Minibinder variants against a methylated-DNA-[protein]-cysteine S-methyltransferase DNA binding domain

The target was the methylated-DNA-[protein]-cysteine S-methyltransferase DNA binding domain-containing protein from Gammaproteobacteria.

Target sequence: MDLSSLKPQAILTTVNSIPEGRLSSYGKIAAAAGLPQNARLVGQVLKHLPKDSQIPWHRVLNAQGNISFPKDSPSYQRQQAALMNEGHPKTLSKSHFLQNIWPS

Starting binder: MTKEEAKAEILRKLDEVDLTDNEDVKEIIYELSDNEEFVELVAKISGMSEEEFDELLDSWWNAIEEENYDDEERKYEVNKAHVDFVKRALRQ

Modelled complex:
Amino acid sequence: MDLSSLKPQAILTTVNSIPEGRLSSYGKIAAAAGLPQNARLVGQVLKHLPKDSQIPWHRVLNAQGNISFPKDSPSYQRQQAALMNEGHPKTLSKSHFLQNIWPS
Amino acid sequence: MTKEEAKAEILRKLDEVDLTDNEDVKEIIYELSDNEEFVELVAKISGMSEEEFDELLDSWWNAIEEENYDDEERKYEVNKAHVDFVKRALRQ
Repeated sequence: MDLSSLKPQAILTTVNSIPEGRLSSYGKIAAAAGLPQNARLVGQVLKHLPKDSQIPWHRVLNAQGNISFPKDSPSYQRQQAALMNEGHPKTLSKSHFLQNIWPS
Repeated sequence: MTKEEAKAEILRKLDEVDLTDNEDVKEIIYELSDNEEFVELVAKISGMSEEEFDELLDSWWNAIEEENYDDEERKYEVNKAHVDFVKRALRQ
């Protein structure tokens, strides 16, 4: 995947705009990026980020407000830790997700 | 990893996936999307364009991530149908 192309760049710009302490979803990011039919592409773009990326991919969850990696995977644990460092509870509820969703 | 090694690995994952674990299924969808040779091969054998197959992957992902996330029976049926389709194509 070429992260420098137009659609990936629109997605990354949108993800980079999520404020600290806020959350979003693949579908919300896609819509905000002008790509409302490309929620899967959001997930795919974020998967291709280098491990040292400063893009706040950890703020993007699925539509249920859950981390979208396999349970007990290293990626799940990394995202969970990153969210806790921003003041989110270890266990994310749907109500917490909806209260903090961006764009609101 | 070679193209044949990647194909063998994805086939093993498709054989072993828990069709009720939508997070593992979504990971398989991403792996299929990342390998242009799989998209080309499945599309060719299925008689569809590469764009049509990519749209099928979008539909599959959306069904489990966005549309029917509270309907476990529906998700299982969608996962089974797509996994069976892709396995058949890749084994040709």

All structures and binding outcomes here were computed rather than measured.

The first variant, E23->A/Y69->E, was a far better predicted binder than the start. In the binder's helix 2, E23 had rested against target S68, whereas A23 lay against target F69 and P70, a nonpolar patch suited to a methyl group. In a binder loop, Y69 had leaned on target Q64; E69 kept that contact and hydrogen bonded to target N62 and N66. Binder E65 also gained a hydrogen bond to the backbone of target A63, while binder D54 lost its backbone bond to target R40. Either change could have driven the gain, and both were carried forward in the incumbent, the best design so far.

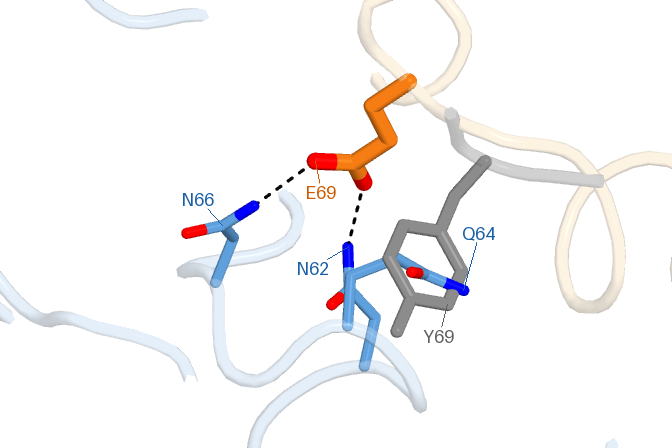
Y69->E near target N62, Q64 and N66, with the old binder laid onto the new pose, the old side chain gray, the new one orange and target residues blue. Dashes in these pictures mark polar contacts in a single prediction; the description keeps to bonds found in a majority of the models.

E65->D/E67->H left predicted binding about the same and was not kept. In helix 4, the shorter D65 still reached target N62 and the A63 backbone, and binder E66 took over its backbone hydrogen bond to target Q64. Packing against target A63 and Q64 thinned, apparently at little cost. Loop position 67 only grazed target Q64 with either side chain.

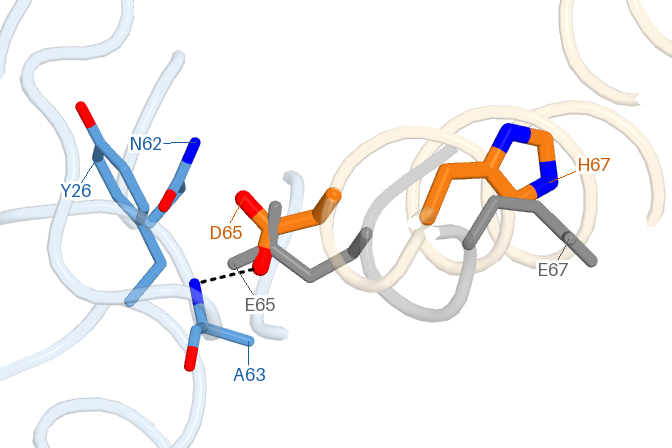
E65->D/E67->H with target Y26, N62 and A63.

With W61->Y/E67->I, the modelled interaction got stronger, and this variant became the incumbent. In helix 4, W61 had covered target Y26, A39 and R40; the smaller tyrosine kept A39 and R40. Binder I29 now touched target R40, binder D54 regained its backbone bond to that arginine, and binder S33 traded a hydrogen bond to target Q44 for packing. The smaller ring may have let the helices settle around the arginine, but I67, though still at the fringe of target Q64, could also have contributed.

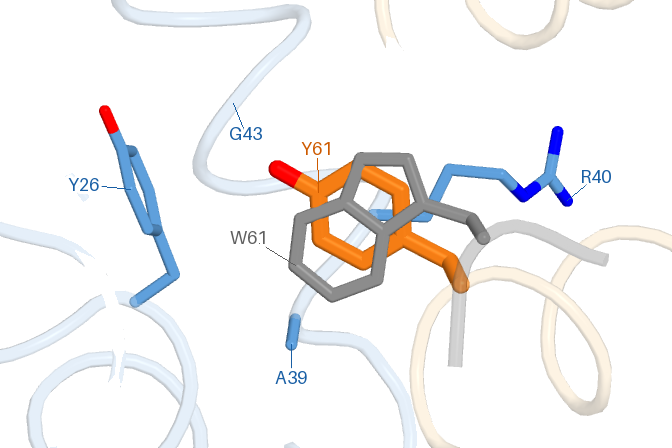
W61->Y with target Y26, A39, R40 and G43.

E27->M/E69->M ranked lower than the incumbent. M27 in helix 2 lay against target F69 and P70 but gave up the salt bridge to target K47. M69 lost the hydrogen bond to target N62 and only brushed target Q64 and N66. Nonpolar contact seemed a poor substitute for polar pairing at one or both sites.

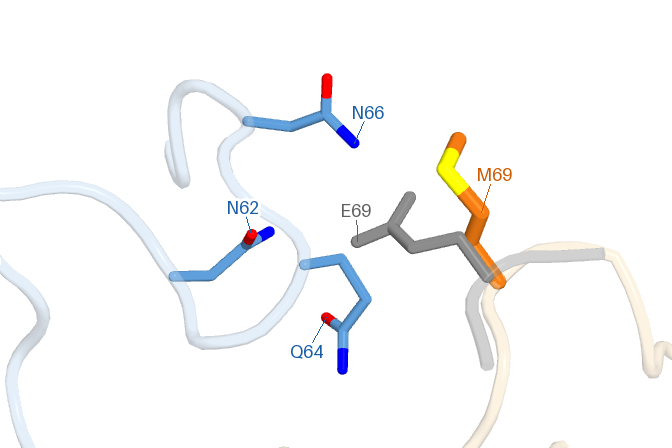
E69->M with target N62, Q64 and N66.

Y61->D sharply reduced predicted binding. The tyrosine had lain across target A39 and R40, and without it the binder could not be placed reliably. Aspartate might seem a natural partner for arginine, but this site probably needed the broad surface of a ring.

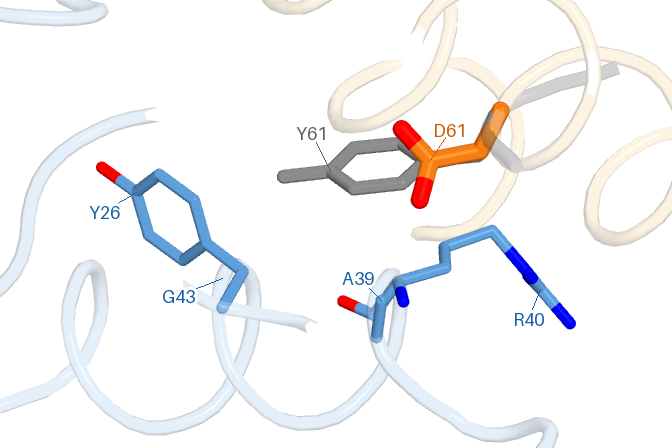
Y61->D, laid onto the earlier pose, with target Y26, A39, R40 and G43.

I67->Y gave a poorer predicted binder. The loop isoleucine had hardly reached target Q64, whereas Y67 hydrogen bonded to it through the binder backbone. The contacts did not explain the decline.

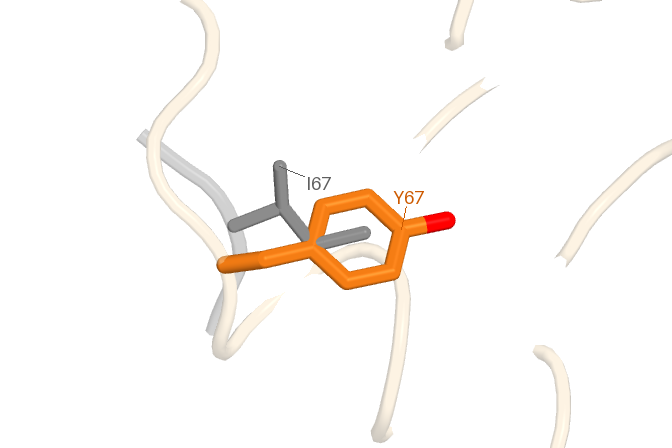
I67->Y, with no target residue near enough to draw.

The variant D24->E/E27->R ranked far lower. In helix 2, D24 had only skimmed target P70, while E27 had rested on it and paired with target K47. No dependable complex emerged. Placing arginine opposite lysine was the likelier cause, although the changes were not tested separately.

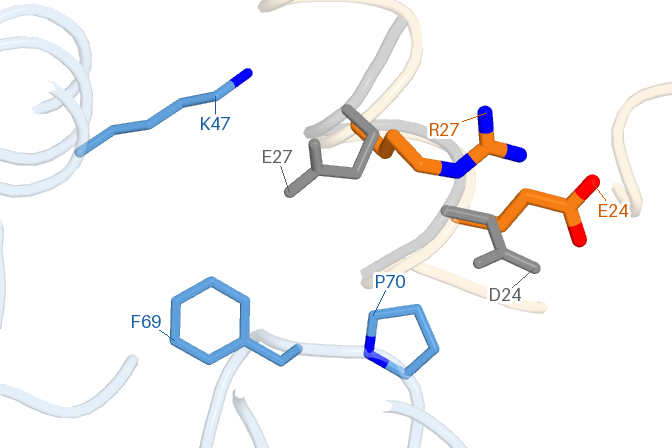
D24->E/E27->R with target K47, F69 and P70.

After D54->N, predicted binding was essentially unchanged, and the incumbent stayed. This helix 4 residue kept its backbone bond to target R40, and its salt bridge to that arginine became a neutral hydrogen bond. A polar partner appeared sufficient here, perhaps because binder D58 still supplied a negative charge nearby.

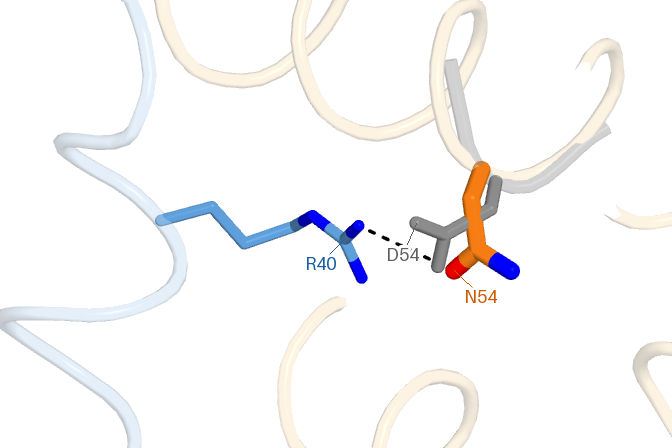
D54->N with target R40.

Y30->D made the modelled interaction much weaker. From helix 2, the tyrosine had spread over target G43, Q44 and K47, where glycine leaves room for a ring to lie close to the helix. A short, charged aspartate presumably could not fill that space, and the variant had no trustworthy binding orientation.

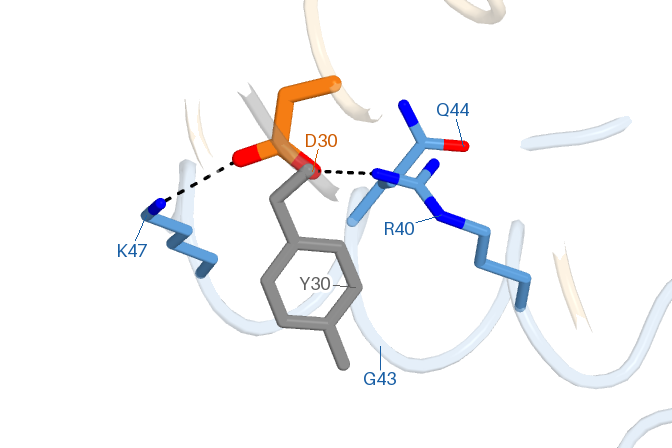
Y30->D with target R40, G43, Q44 and K47.

A81->D ranked about level with the incumbent and was not adopted. Neither side chain at this helix 5 position made lasting contact with the target, consistent with the added charge being tolerated.

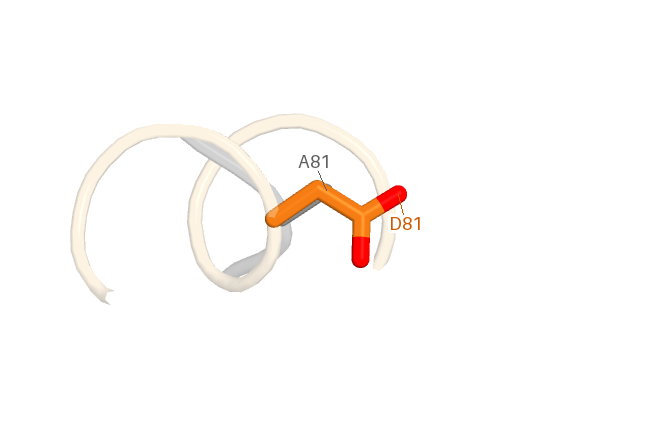
A81->D, with no target residue close enough to show.

K26->I/Y61->E was a far poorer predicted binder. It removed both the helix 2 lysine that hydrogen bonded to target S68 and the ring over target A39 and R40, leaving the binder's placement uncertain. The earlier aspartate at position 61 suggested that losing the ring could have been enough, so the cost of I26 remained unknown.

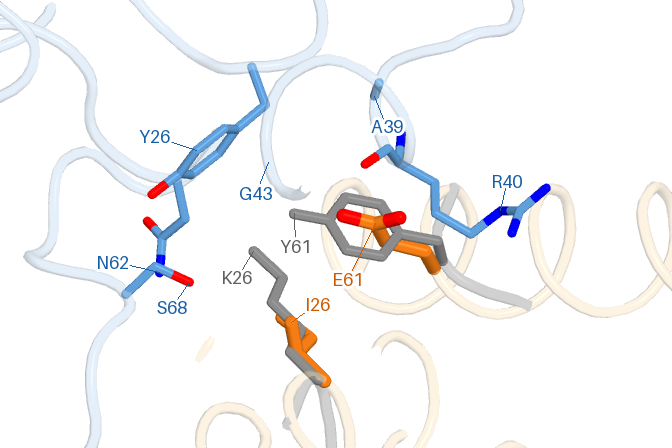
K26->I/Y61->E, laid onto the earlier pose, with target Y26, A39, R40, G43, N62 and S68.

I45->N improved predicted binding and was carried into the new incumbent. Position 45, in helix 3, had no persistent contact with the target before or after, so the contacts offered no explanation. An indirect effect on the binder's own fold was possible.

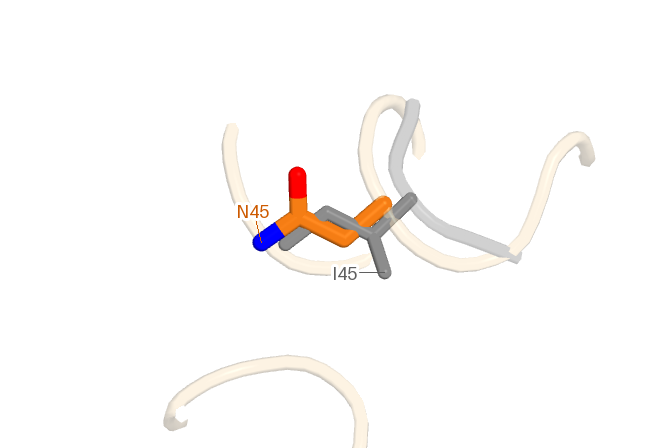
I45->N, with no target residue within drawing range.

Predicted binding fell steeply with E65->D/E66->R. As before, D65 held on to target N62 and the A63 backbone, and position 66 took up the backbone bond to target Q64. This time, however, binder N62 lost its hydrogen bonds to the side chain and backbone of target Q37. Since D65 had been tolerated in an earlier pairing, suspicion fell on the charge reversal at 66, alone or in combination with it.

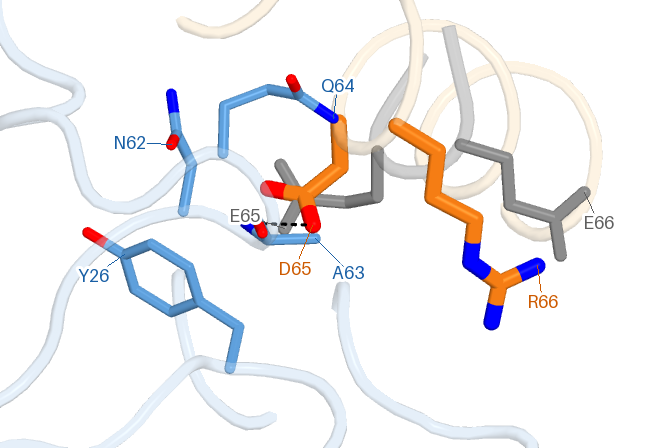
E65->D/E66->R with target Y26, N62, A63 and Q64.

On its own, Y61->E ranked far below the incumbent. With the ring over target A39 and R40 gone, no convincing docked arrangement remained. Glutamate's extra length did not rescue what aspartate had lost, supporting the inference that packing mattered more here than charge pairing.

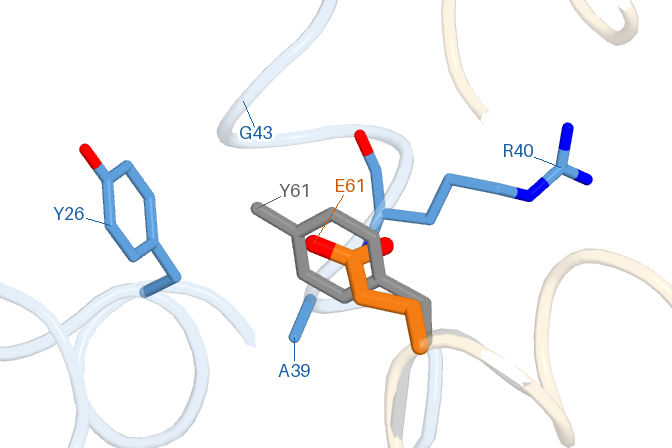
Y61->E, laid onto the earlier pose, with target Y26, A39, R40 and G43.

The modelled interaction became far weaker with L57->R/E65->M, both in helix 4. L57 had pressed against target R40, and E65 had engaged the target loop at N62, A63 and Q64. The variant's position on the target was unresolved. Repulsion between arginines, loss of glutamate's hydrogen bond to the loop backbone, or both could have been responsible.

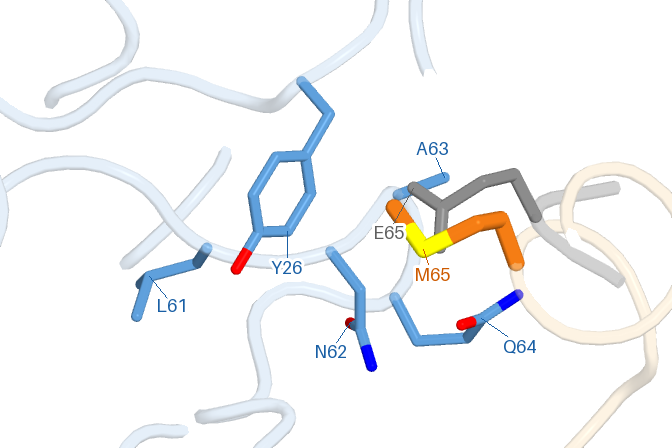
E65->M with target Y26, L61, N62, A63 and Q64.

Y61->F/E72->A made no appreciable difference to predicted binding, so the incumbent stood. F61 covered target A39 and R40 and also reached target Y26, suggesting that the tyrosine hydroxyl was dispensable. Position 72, in helix 5, made no stable target contact either way. Elsewhere, binder N62 lost a hydrogen bond to target Q37 and binder E69 let go of target N66, possibly offsetting the added packing.

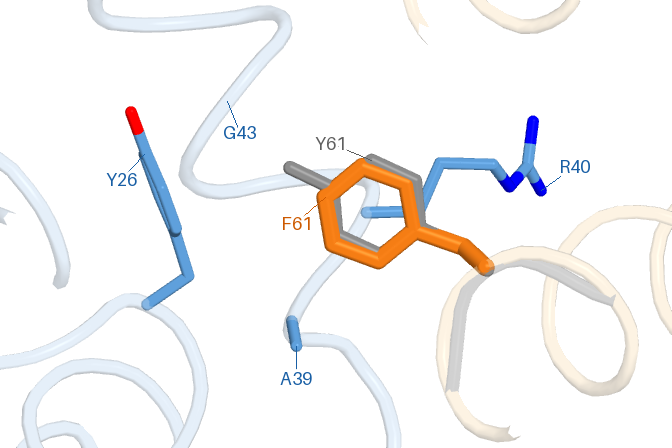
Y61->F with target Y26, A39, R40 and G43.

D58->N/E65->R produced a much poorer predicted binder. These helix 4 changes removed the salt bridge from D58 to target R40 and put a long, positive side chain where E65 had bonded to the backbone of target A63. The complex could not be modelled with confidence, and the blame could not be divided between the changes.

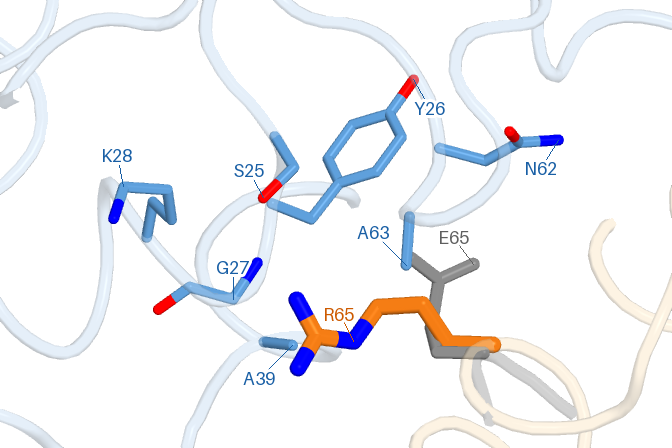
E65->R, laid onto the earlier pose, with target residues including Y26, K28, N62 and A63.

The best design overall was the incumbent carrying E23->A/I45->N/W61->Y/E67->I/Y69->E. It ranked far higher than the start, and its interface was predicted with confidence.

Final binder: MTKEEAKAEILRKLDEVDLTDNADVKEIIYELSDNEEFVELVAKNSGMSEEEFDELLDSWYNAIEEINEDDEERKYEVNKAHVDFVKRALRQ

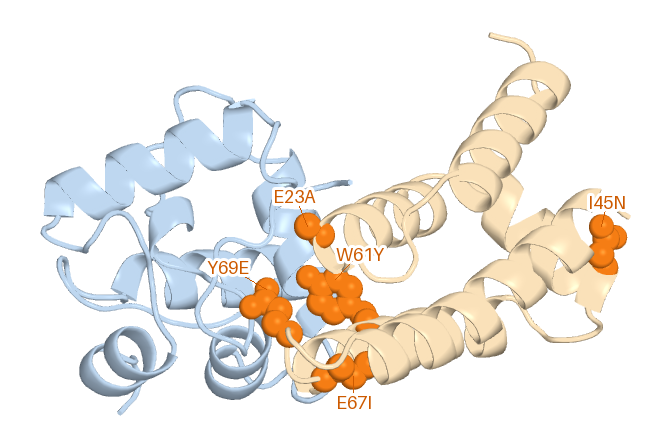
The final complex, with the target pale blue, the binder pale orange and side chains that differ from the start as orange spheres.

The predictions favored a binder whose helices 2 and 4 laid aromatic rings on the target helix around R40. Binder Y30 covered target G43, Q44 and K47, and tyrosine or phenylalanine at binder position 61 covered target A39 and R40. Binder I29 and L57 gave that arginine nonpolar contact, while S33, D54 and D58 supplied polar partners, with asparagine serving about as well at 54.

Around this core, the favored binder had a small nonpolar residue at 23 against target P70, K26 bonded to target S68, and an acid at 27 facing target K47. Binder D34 and N62 hydrogen bonded to target Q44 and Q37, respectively, and acids at binder positions 65 and 69 engaged the target loop from N62 to N66. The preferences for binder N45 over isoleucine and I67 over tyrosine went unexplained. The predictions most clearly disfavored replacing either ring with an acid. On the less direct evidence of paired changes, they also disfavored methionine at binder positions 27, 65 and 69, and arginine at 27, 57, 65 or 66.